Researcher: The surface this nanobody covers takes in a strand, a helix and nearby loops of a MoaD/ThiS family protein from Bacillota.

The target sequence is: MEPIKVSVRGHVIKYFPGEQERFEFVSEGPISILDMLKALSVDPLLIMMVNVNGVKQPKTAMLQPGDDVLLFSPPAGG

The starting nanobody is: EVQLVESGGGVVQPGGSLRLSCVASRIIIGGNPMAWYRQTPGNQRDWLATITRVGLKAYADSVKGRFTVSRDNAKNTVYLQMNSLRPEDTALYYCRDEDNGYWGQGTLVTVSS

Co-folded model of the target and the binder:
Amino acid sequence: MEPIKVSVRGHVIKYFPGEQERFEFVSEGPISILDMLKALSVDPLLIMMVNVNGVKQPKTAMLQPGDDVLLFSPPAGG
Amino acid sequence: EVQLVESGGGVVQPGGSLRLSCVASRIIIGGNPMAWYRQTPGNQRDWLATITRVGLKAYADSVKGRFTVSRDNAKNTVYLQMNSLRPEDTALYYCRDEDNGYWGQGTLVTVSS
Repeated sequence: MEPIKVSVRGHVIKYFPGEQERFEFVSEGPISILDMLKALSVDPLLIMMVNVNGVKQPKTAMLQPGDDVLLFSPPAGG
Repeated sequence: EVQLVESGGGVVQPGGSLRLSCVASRIIIGGNPMAWYRQTPGNQRDWLATITRVGLKAYADSVKGRFTVSRDNAKNTVYLQMNSLRPEDTALYYCRDEDNGYWGQGTLVTVSS
């Protein structure tokens, strides 16, 4: 199964597995960004912007195996 | 008392494979995120892989394509399949219950000619 390649920017890095800026996430099929975050025990409200394969997407977007996803959260705000 | 016990370590040549096991007692781990870490002398423990509560998996970039984490809930056991081993993989390997923070004592893997 081809992994989803995850990149994380900003202060939220510490909430992801191993506190890694980059890691691979494996699911058996398509998964929404929200469901991926839930599986990783990351509060979706911490993530402000998402890019999938270089294109901005909502957090409800579906990820496919092999996708590149960038999760971004500038300084925390209300 | 909760215990996590790793086993399966040993000496293997570069390019070889090993399967590590982590058996839990006094706690049911099938619903918990479980992770594997490794440590070399003088360094902090490095995260390698996590199997999530729902069975989805995450891997450090350094082990992509070579290591696979899995779980057998009937045996209360988590596994790490390590393929294409390199000398740099020589380390003490630990499993961890990420919800509760329990660590095992570790199992030694040596990759050497």

How do they meet?

Modeller: All structures and binding outcomes here come from computation, not measurement. Numbering is sequential along each chain, with no antibody scheme. In the binder's CDR2, Lys57 and Tyr59 form backbone hydrogen bonds with target strand residues Val26 and Glu24, while Thr52, Leu56 and Ala58 add packing. The binder's framework Trp47 lies against target Pro17, Gly18, Gln20 and Phe23.

Researcher: What does Y59W do in CDR2?

Modeller: It is predicted to be beneficial, and this mutant becomes the current lead. Tyrosine rests on target Val26 and bonds to the Glu24 backbone. Tryptophan keeps both interactions, adds a hydrogen bond to Glu24 and spreads over Pro3, Glu24 and Phe25. Binder Leu56 also shifts from target Ser27 to Met36. The broader ring may help in this setting.

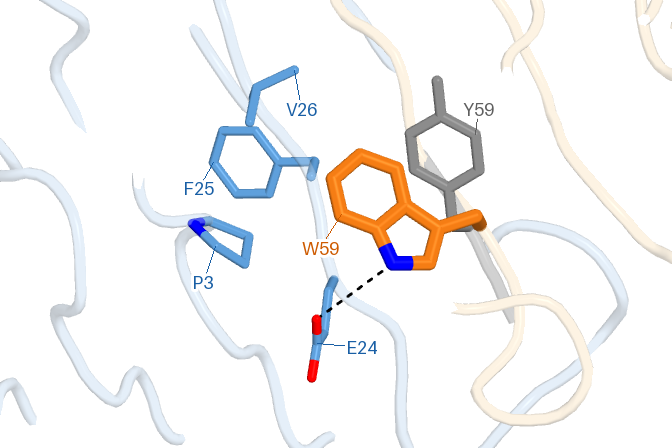
Binder mutation Y59W, with the old side chain gray, the new one orange, and target Pro3, Glu24, Phe25 and Val26 blue. In every panel, a dashed line is a polar contact in that particular model; only those that persist from model to model count as bonds in the text.

Researcher: And W59V at the same position?

Modeller: That is computed to be unfavorable, so Trp59 stays. Valine retains the backbone bond to target Glu24 but gives up the ring's packing and the extra hydrogen bond. It is probably too short to cover this strand.

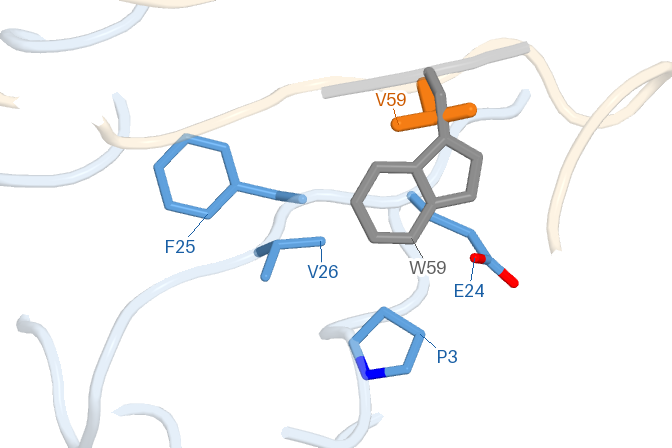
W59V beside target Pro3, Glu24, Phe25 and Val26.

Researcher: How does K57L, also in CDR2, fare?

Modeller: It is predicted to be strongly deleterious. Lys57 both lies against target Val26 and bonds to its backbone. The mutant cannot be placed reliably on the target, so there are no new contacts to explain the drop.

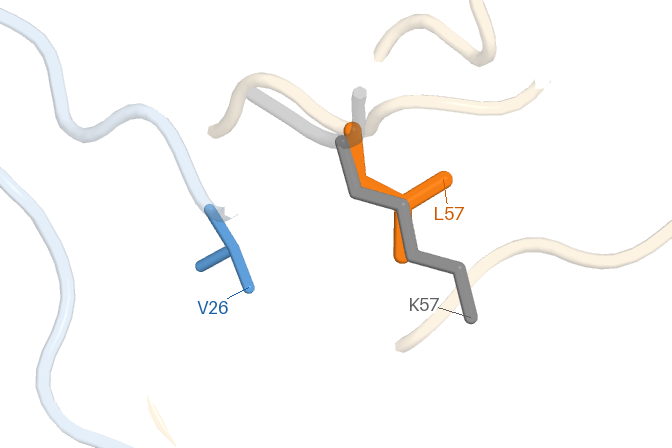
K57L beside target Val26.

Researcher: What about V54R, earlier in that loop?

Modeller: Arginine is computed to be unfavorable there. Valine only grazes Ala39 on the target helix, and arginine finds no lasting partner. A long, charged side chain may carry a cost here with nothing to repay it.

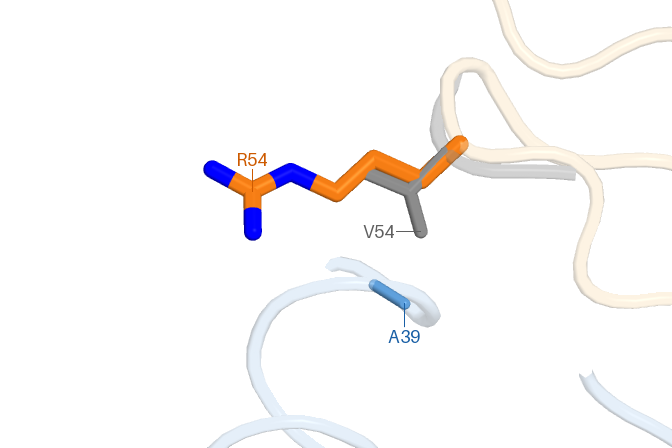
V54R near target Ala39.

Researcher: What happens when L56V shortens a CDR2 side chain?

Modeller: The mutation is predicted to be deleterious. Leucine spans target Phe25 on the strand and Met36 and Ala39 on the helix. Valine keeps Phe25 and Ala39 but trades Met36 for Ser27. Branching close to the backbone may fit this space less well.

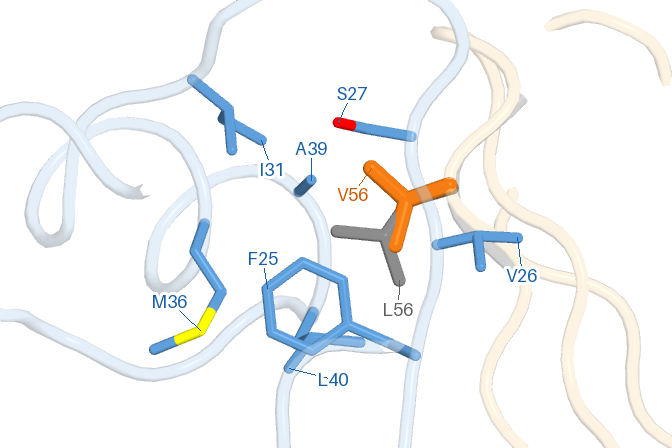
L56V among target residues including Phe25, Ser27, Met36 and Ala39.

Researcher: Over in CDR1, what comes of P33M?

Modeller: It is computed to be favorable, and Met33 joins Trp59 in the current lead. Proline merely brushes target Ala39 and Ser41, whereas methionine settles against Leu40. Its flexible, nonpolar side chain seems to reach a hydrophobic part of the helix that proline cannot.

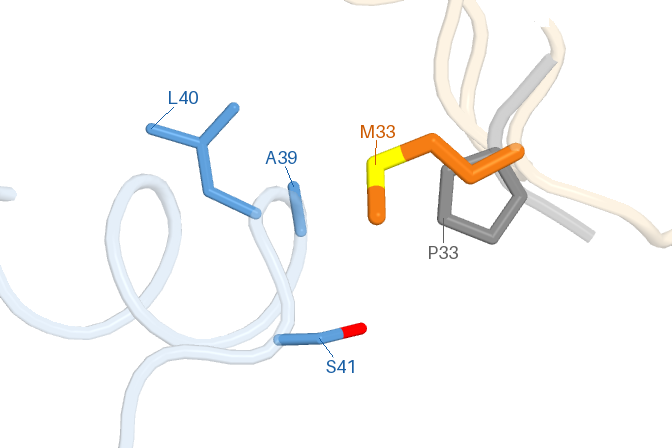
P33M with target Ala39, Leu40 and Ser41.

Researcher: Back in CDR2, how does K57Q compare?

Modeller: It is predicted to be neutral, and Lys57 is retained. Glutamine preserves the backbone bond and packing with target Val26, although binder Ala58 loses touch with target Phe23. The positive charge therefore looks dispensable. Given the leucine result, a long side chain with a polar end may be what suits this position.

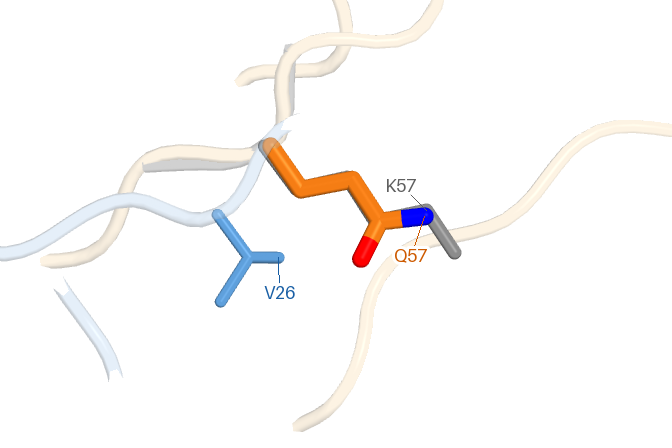
K57Q next to target Val26.

Researcher: And introducing a charge with L56R?

Modeller: That is computed to be highly unfavorable. No dependable bound arrangement emerges, so the cause is uncertain. Leucine's target partners, Phe25, Met36 and Ala39, are all nonpolar and would plausibly accommodate a large charged group poorly.

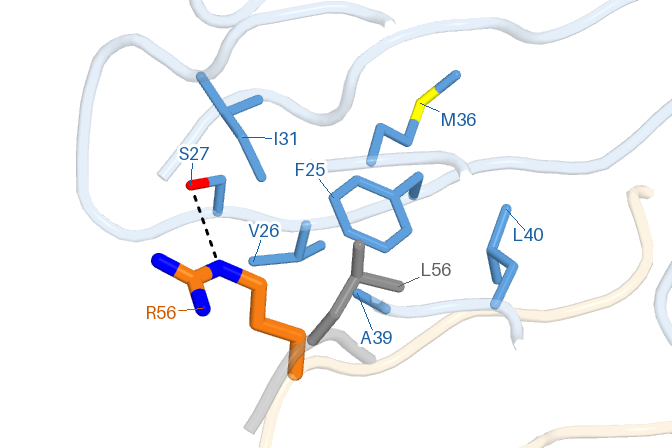
L56R with surrounding target residues, including Phe25, Met36 and Ala39.

Researcher: What does V54T give?

Modeller: Threonine is predicted to be beneficial and enters the current lead alongside Met33 and Trp59. Like valine it skims target Ala39, and it now skims Glu28 too. Such faint contacts do not explain the gain, though a hydroxyl may suit the watery rim of the interface better than a methyl.

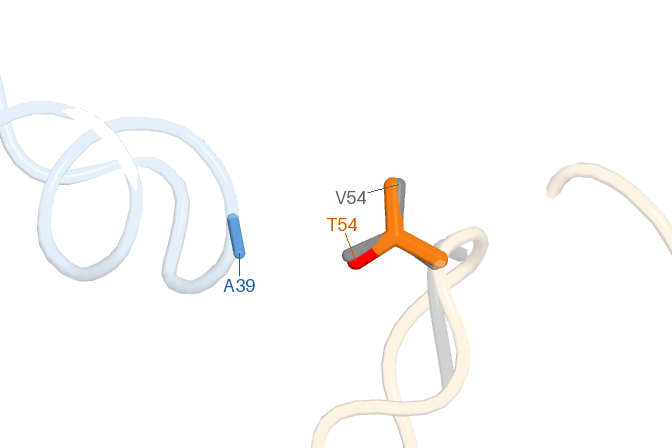
V54T near target Ala39.

Researcher: What if A58S adds a hydroxyl further along CDR2?

Modeller: The predicted effect is strongly deleterious. Alanine sits against target Phe23, while the serine mutant yields no trustworthy placement. One possibility is that the hydroxyl would be buried beside the aromatic ring without a hydrogen-bond partner.

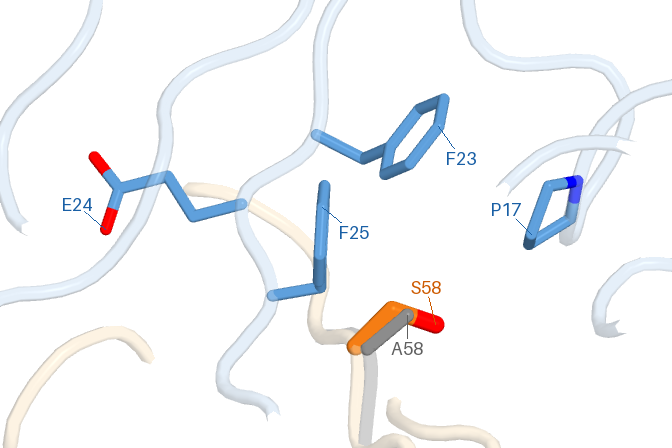
A58S with target Pro17, Phe23, Glu24 and Phe25.

Researcher: How about T54S?

Modeller: It is predicted to be neutral, so Thr54 remains. Serine makes the same glancing contacts with target Glu28 and Ala39. Threonine's methyl apparently adds little, consistent with a preference for a small polar residue here.

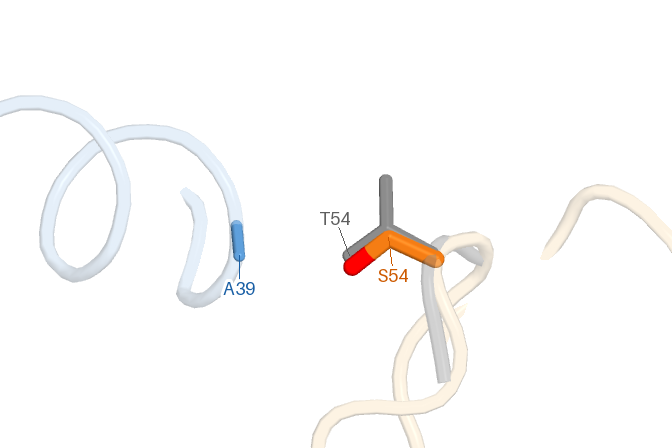
T54S beside target Ala39.

Researcher: What is the outcome for L56T?

Modeller: This mutant is computed to be very unfavorable. Threonine touches target Phe25 and Ser27 but lacks leucine's helix contacts with Met36 and Ala39. Binder Trp59 also comes away from target Phe25. Threonine branches like valine and is more polar, which may compound a poor fit.

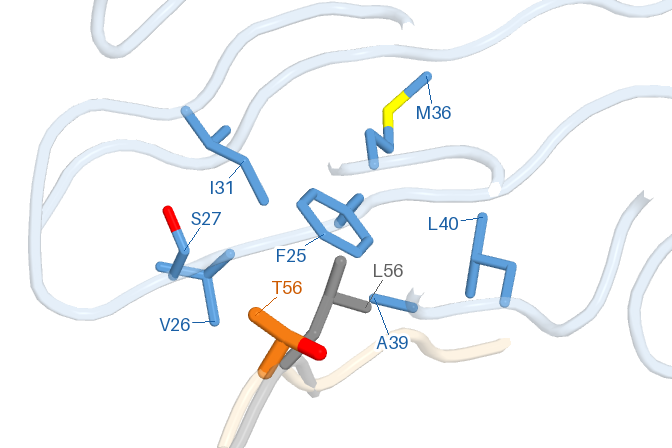
L56T amid target residues including Phe25, Ser27, Met36 and Ala39.

Researcher: What if W59Y restores the original tyrosine?

Modeller: The reversal is predicted to be neutral, and the current lead keeps Trp59. Contacts shrink back to target Val26 and the Glu24 backbone, and binder Leu56 returns from target Met36 to Ser27. Tryptophan's extra contacts thus bring no clear advantage with Met33 and Thr54 present, and the structures do not show why. A mutation's value can depend on the rest of the binder.

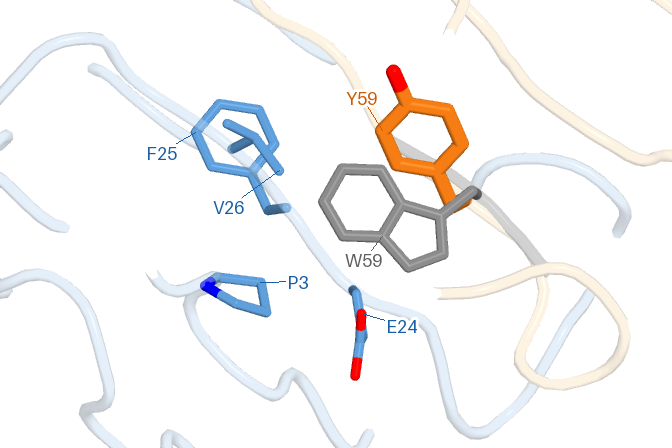
W59Y alongside target Pro3, Glu24, Phe25 and Val26.

Researcher: And L56N?

Modeller: Asparagine is computed to be neutral, leaving Leu56 in place. It keeps target Phe25 and loses Met36 and Ala39, but contacts Ser27 and hydrogen-bonds to it. Elsewhere, binder Arg53 gains a hydrogen bond to target Ser41, while binder Trp59 loses target Phe25. The new bonds, absent with threonine, may offset the lost packing.

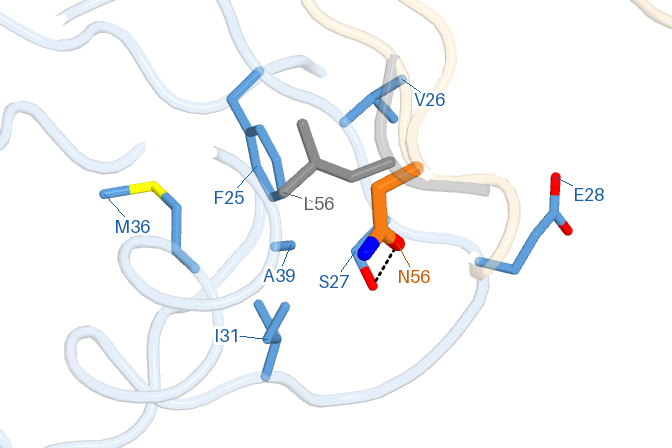
L56N with target residues including Phe25, Ser27, Glu28 and Met36.

Researcher: Returning to CDR1, what does M33T do?

Modeller: It is predicted to be deleterious. Methionine's contact with target Leu40 disappears, and threonine makes no consistent contact in its place. Binder Ala58 also loses target Phe23. This supports the idea that position 33 needs nonpolar reach.

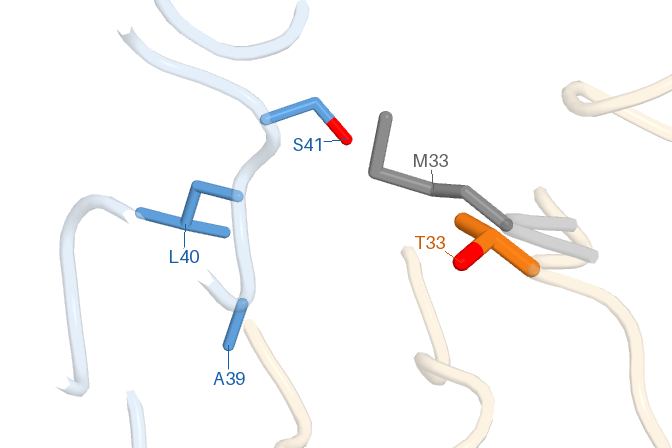
M33T near target Ala39, Leu40 and Ser41.

Researcher: How does A58V turn out?

Modeller: The prediction is neutral, so Ala58 stays. Valine extends the packing from target Phe23 to Pro17, Phe25 and Leu40, and binder Arg53 bonds to target Ser41. However, binder Leu56 loses target Met36, binder Lys57 loses its backbone bond to target Val26, and binder Lys64 loses a salt bridge to target Glu24. Gains and losses appear to cancel.

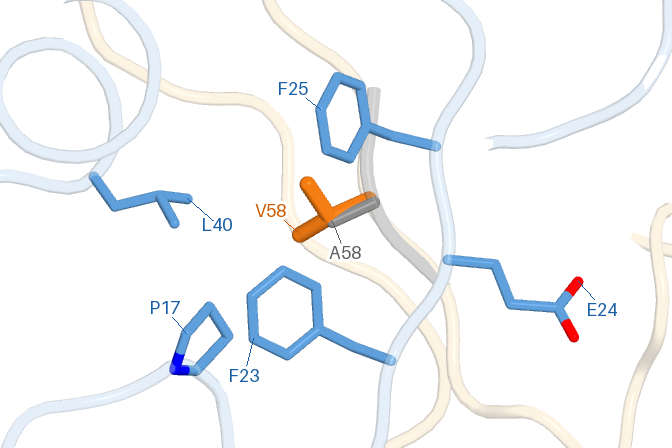
A58V with target Pro17, Phe23, Glu24, Phe25 and Leu40.

Researcher: What about an aromatic ring, with L56Y?

Modeller: Tyrosine is computed to be strongly unfavorable. It retains target Phe25 and Ala39 and exchanges Met36 for Ser27 and Ile31. Binder Arg53 gains a bond to target Ser41 and binder Ala58 reaches target Phe25, but binder Trp59 loses target Pro3 and Phe25. The bulky ring may shift how the binder sits, though the contacts alone do not account for so large a drop.

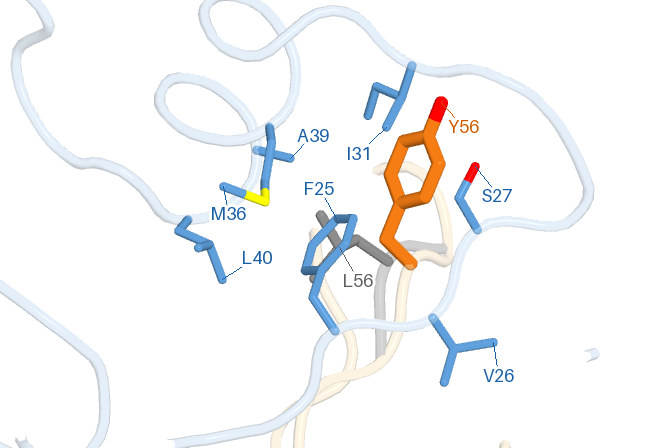
L56Y among target residues including Phe25, Ser27, Ile31 and Ala39.

Researcher: And A58F?

Modeller: It is predicted to be deleterious and is not carried forward. Phenylalanine reaches beyond target Phe23 to Phe25, Met36 and Leu40. Meanwhile, binder Leu56 gives up target Phe25 and Met36 for Ile31, and the backbone bond from binder Lys57 to target Val26 is lost. The ring seems to crowd its neighbor and disturb the strand pairing.

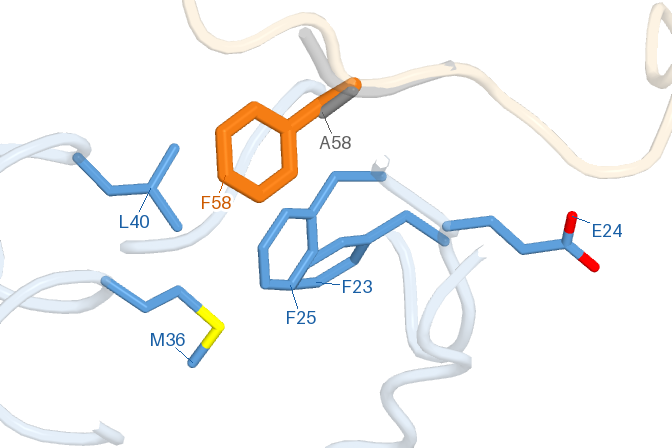
A58F beside target Phe23, Glu24, Phe25, Met36 and Leu40.

Researcher: Which design is best overall?

Modeller: The one carrying P33M, V54T and Y59W. It is computed to be far more favorable than the start, with a confidently predicted interface.

Its sequence is: EVQLVESGGGVVQPGGSLRLSCVASRIIIGGNMMAWYRQTPGNQRDWLATITRTGLKAWADSVKGRFTVSRDNAKNTVYLQMNSLRPEDTALYYCRDEDNGYWGQGTLVTVSS

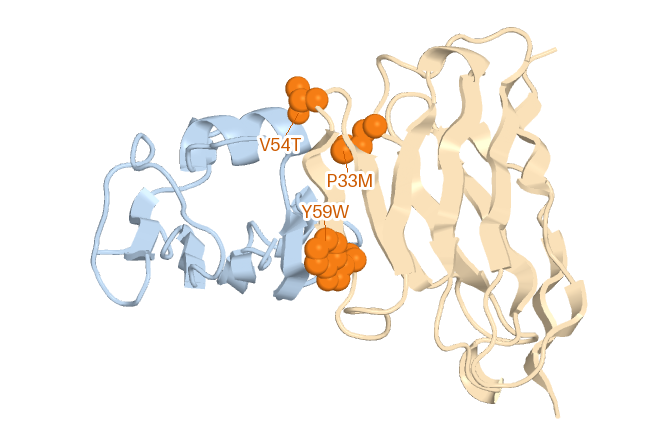
The whole final complex, with the target pale blue, the binder pale orange, and the side chains changed by P33M, V54T and Y59W as orange spheres.

Researcher: So what does this target want from a binder?

Modeller: The predictions favor backbone pairing from binder positions 57 and 59 to target Val26 and Glu24, surrounded by well-fitted nonpolar packing. On the binder, that means an aromatic residue at 59, lysine or glutamine at 57, and alanine or valine at 58 against target Phe23. Leucine at 56 bridges strand and helix, with hydrogen-bonding asparagine a comparable alternative. Methionine at 33 reaches target Leu40, and small polar threonine or serine suits 54. Binder Trp47, Thr52 and Lys64 also make contacts, but no mutant tests them.

The predictions argue most strongly against arginine, threonine or tyrosine at 56, leucine at 57 and serine at 58. They also disfavor valine at 56 or 59, threonine at 33, arginine at 54 and phenylalanine at 58. Added bulk at 56 or 58 brings no predicted gain, probably because its new contacts come at the expense of those its neighbors already make.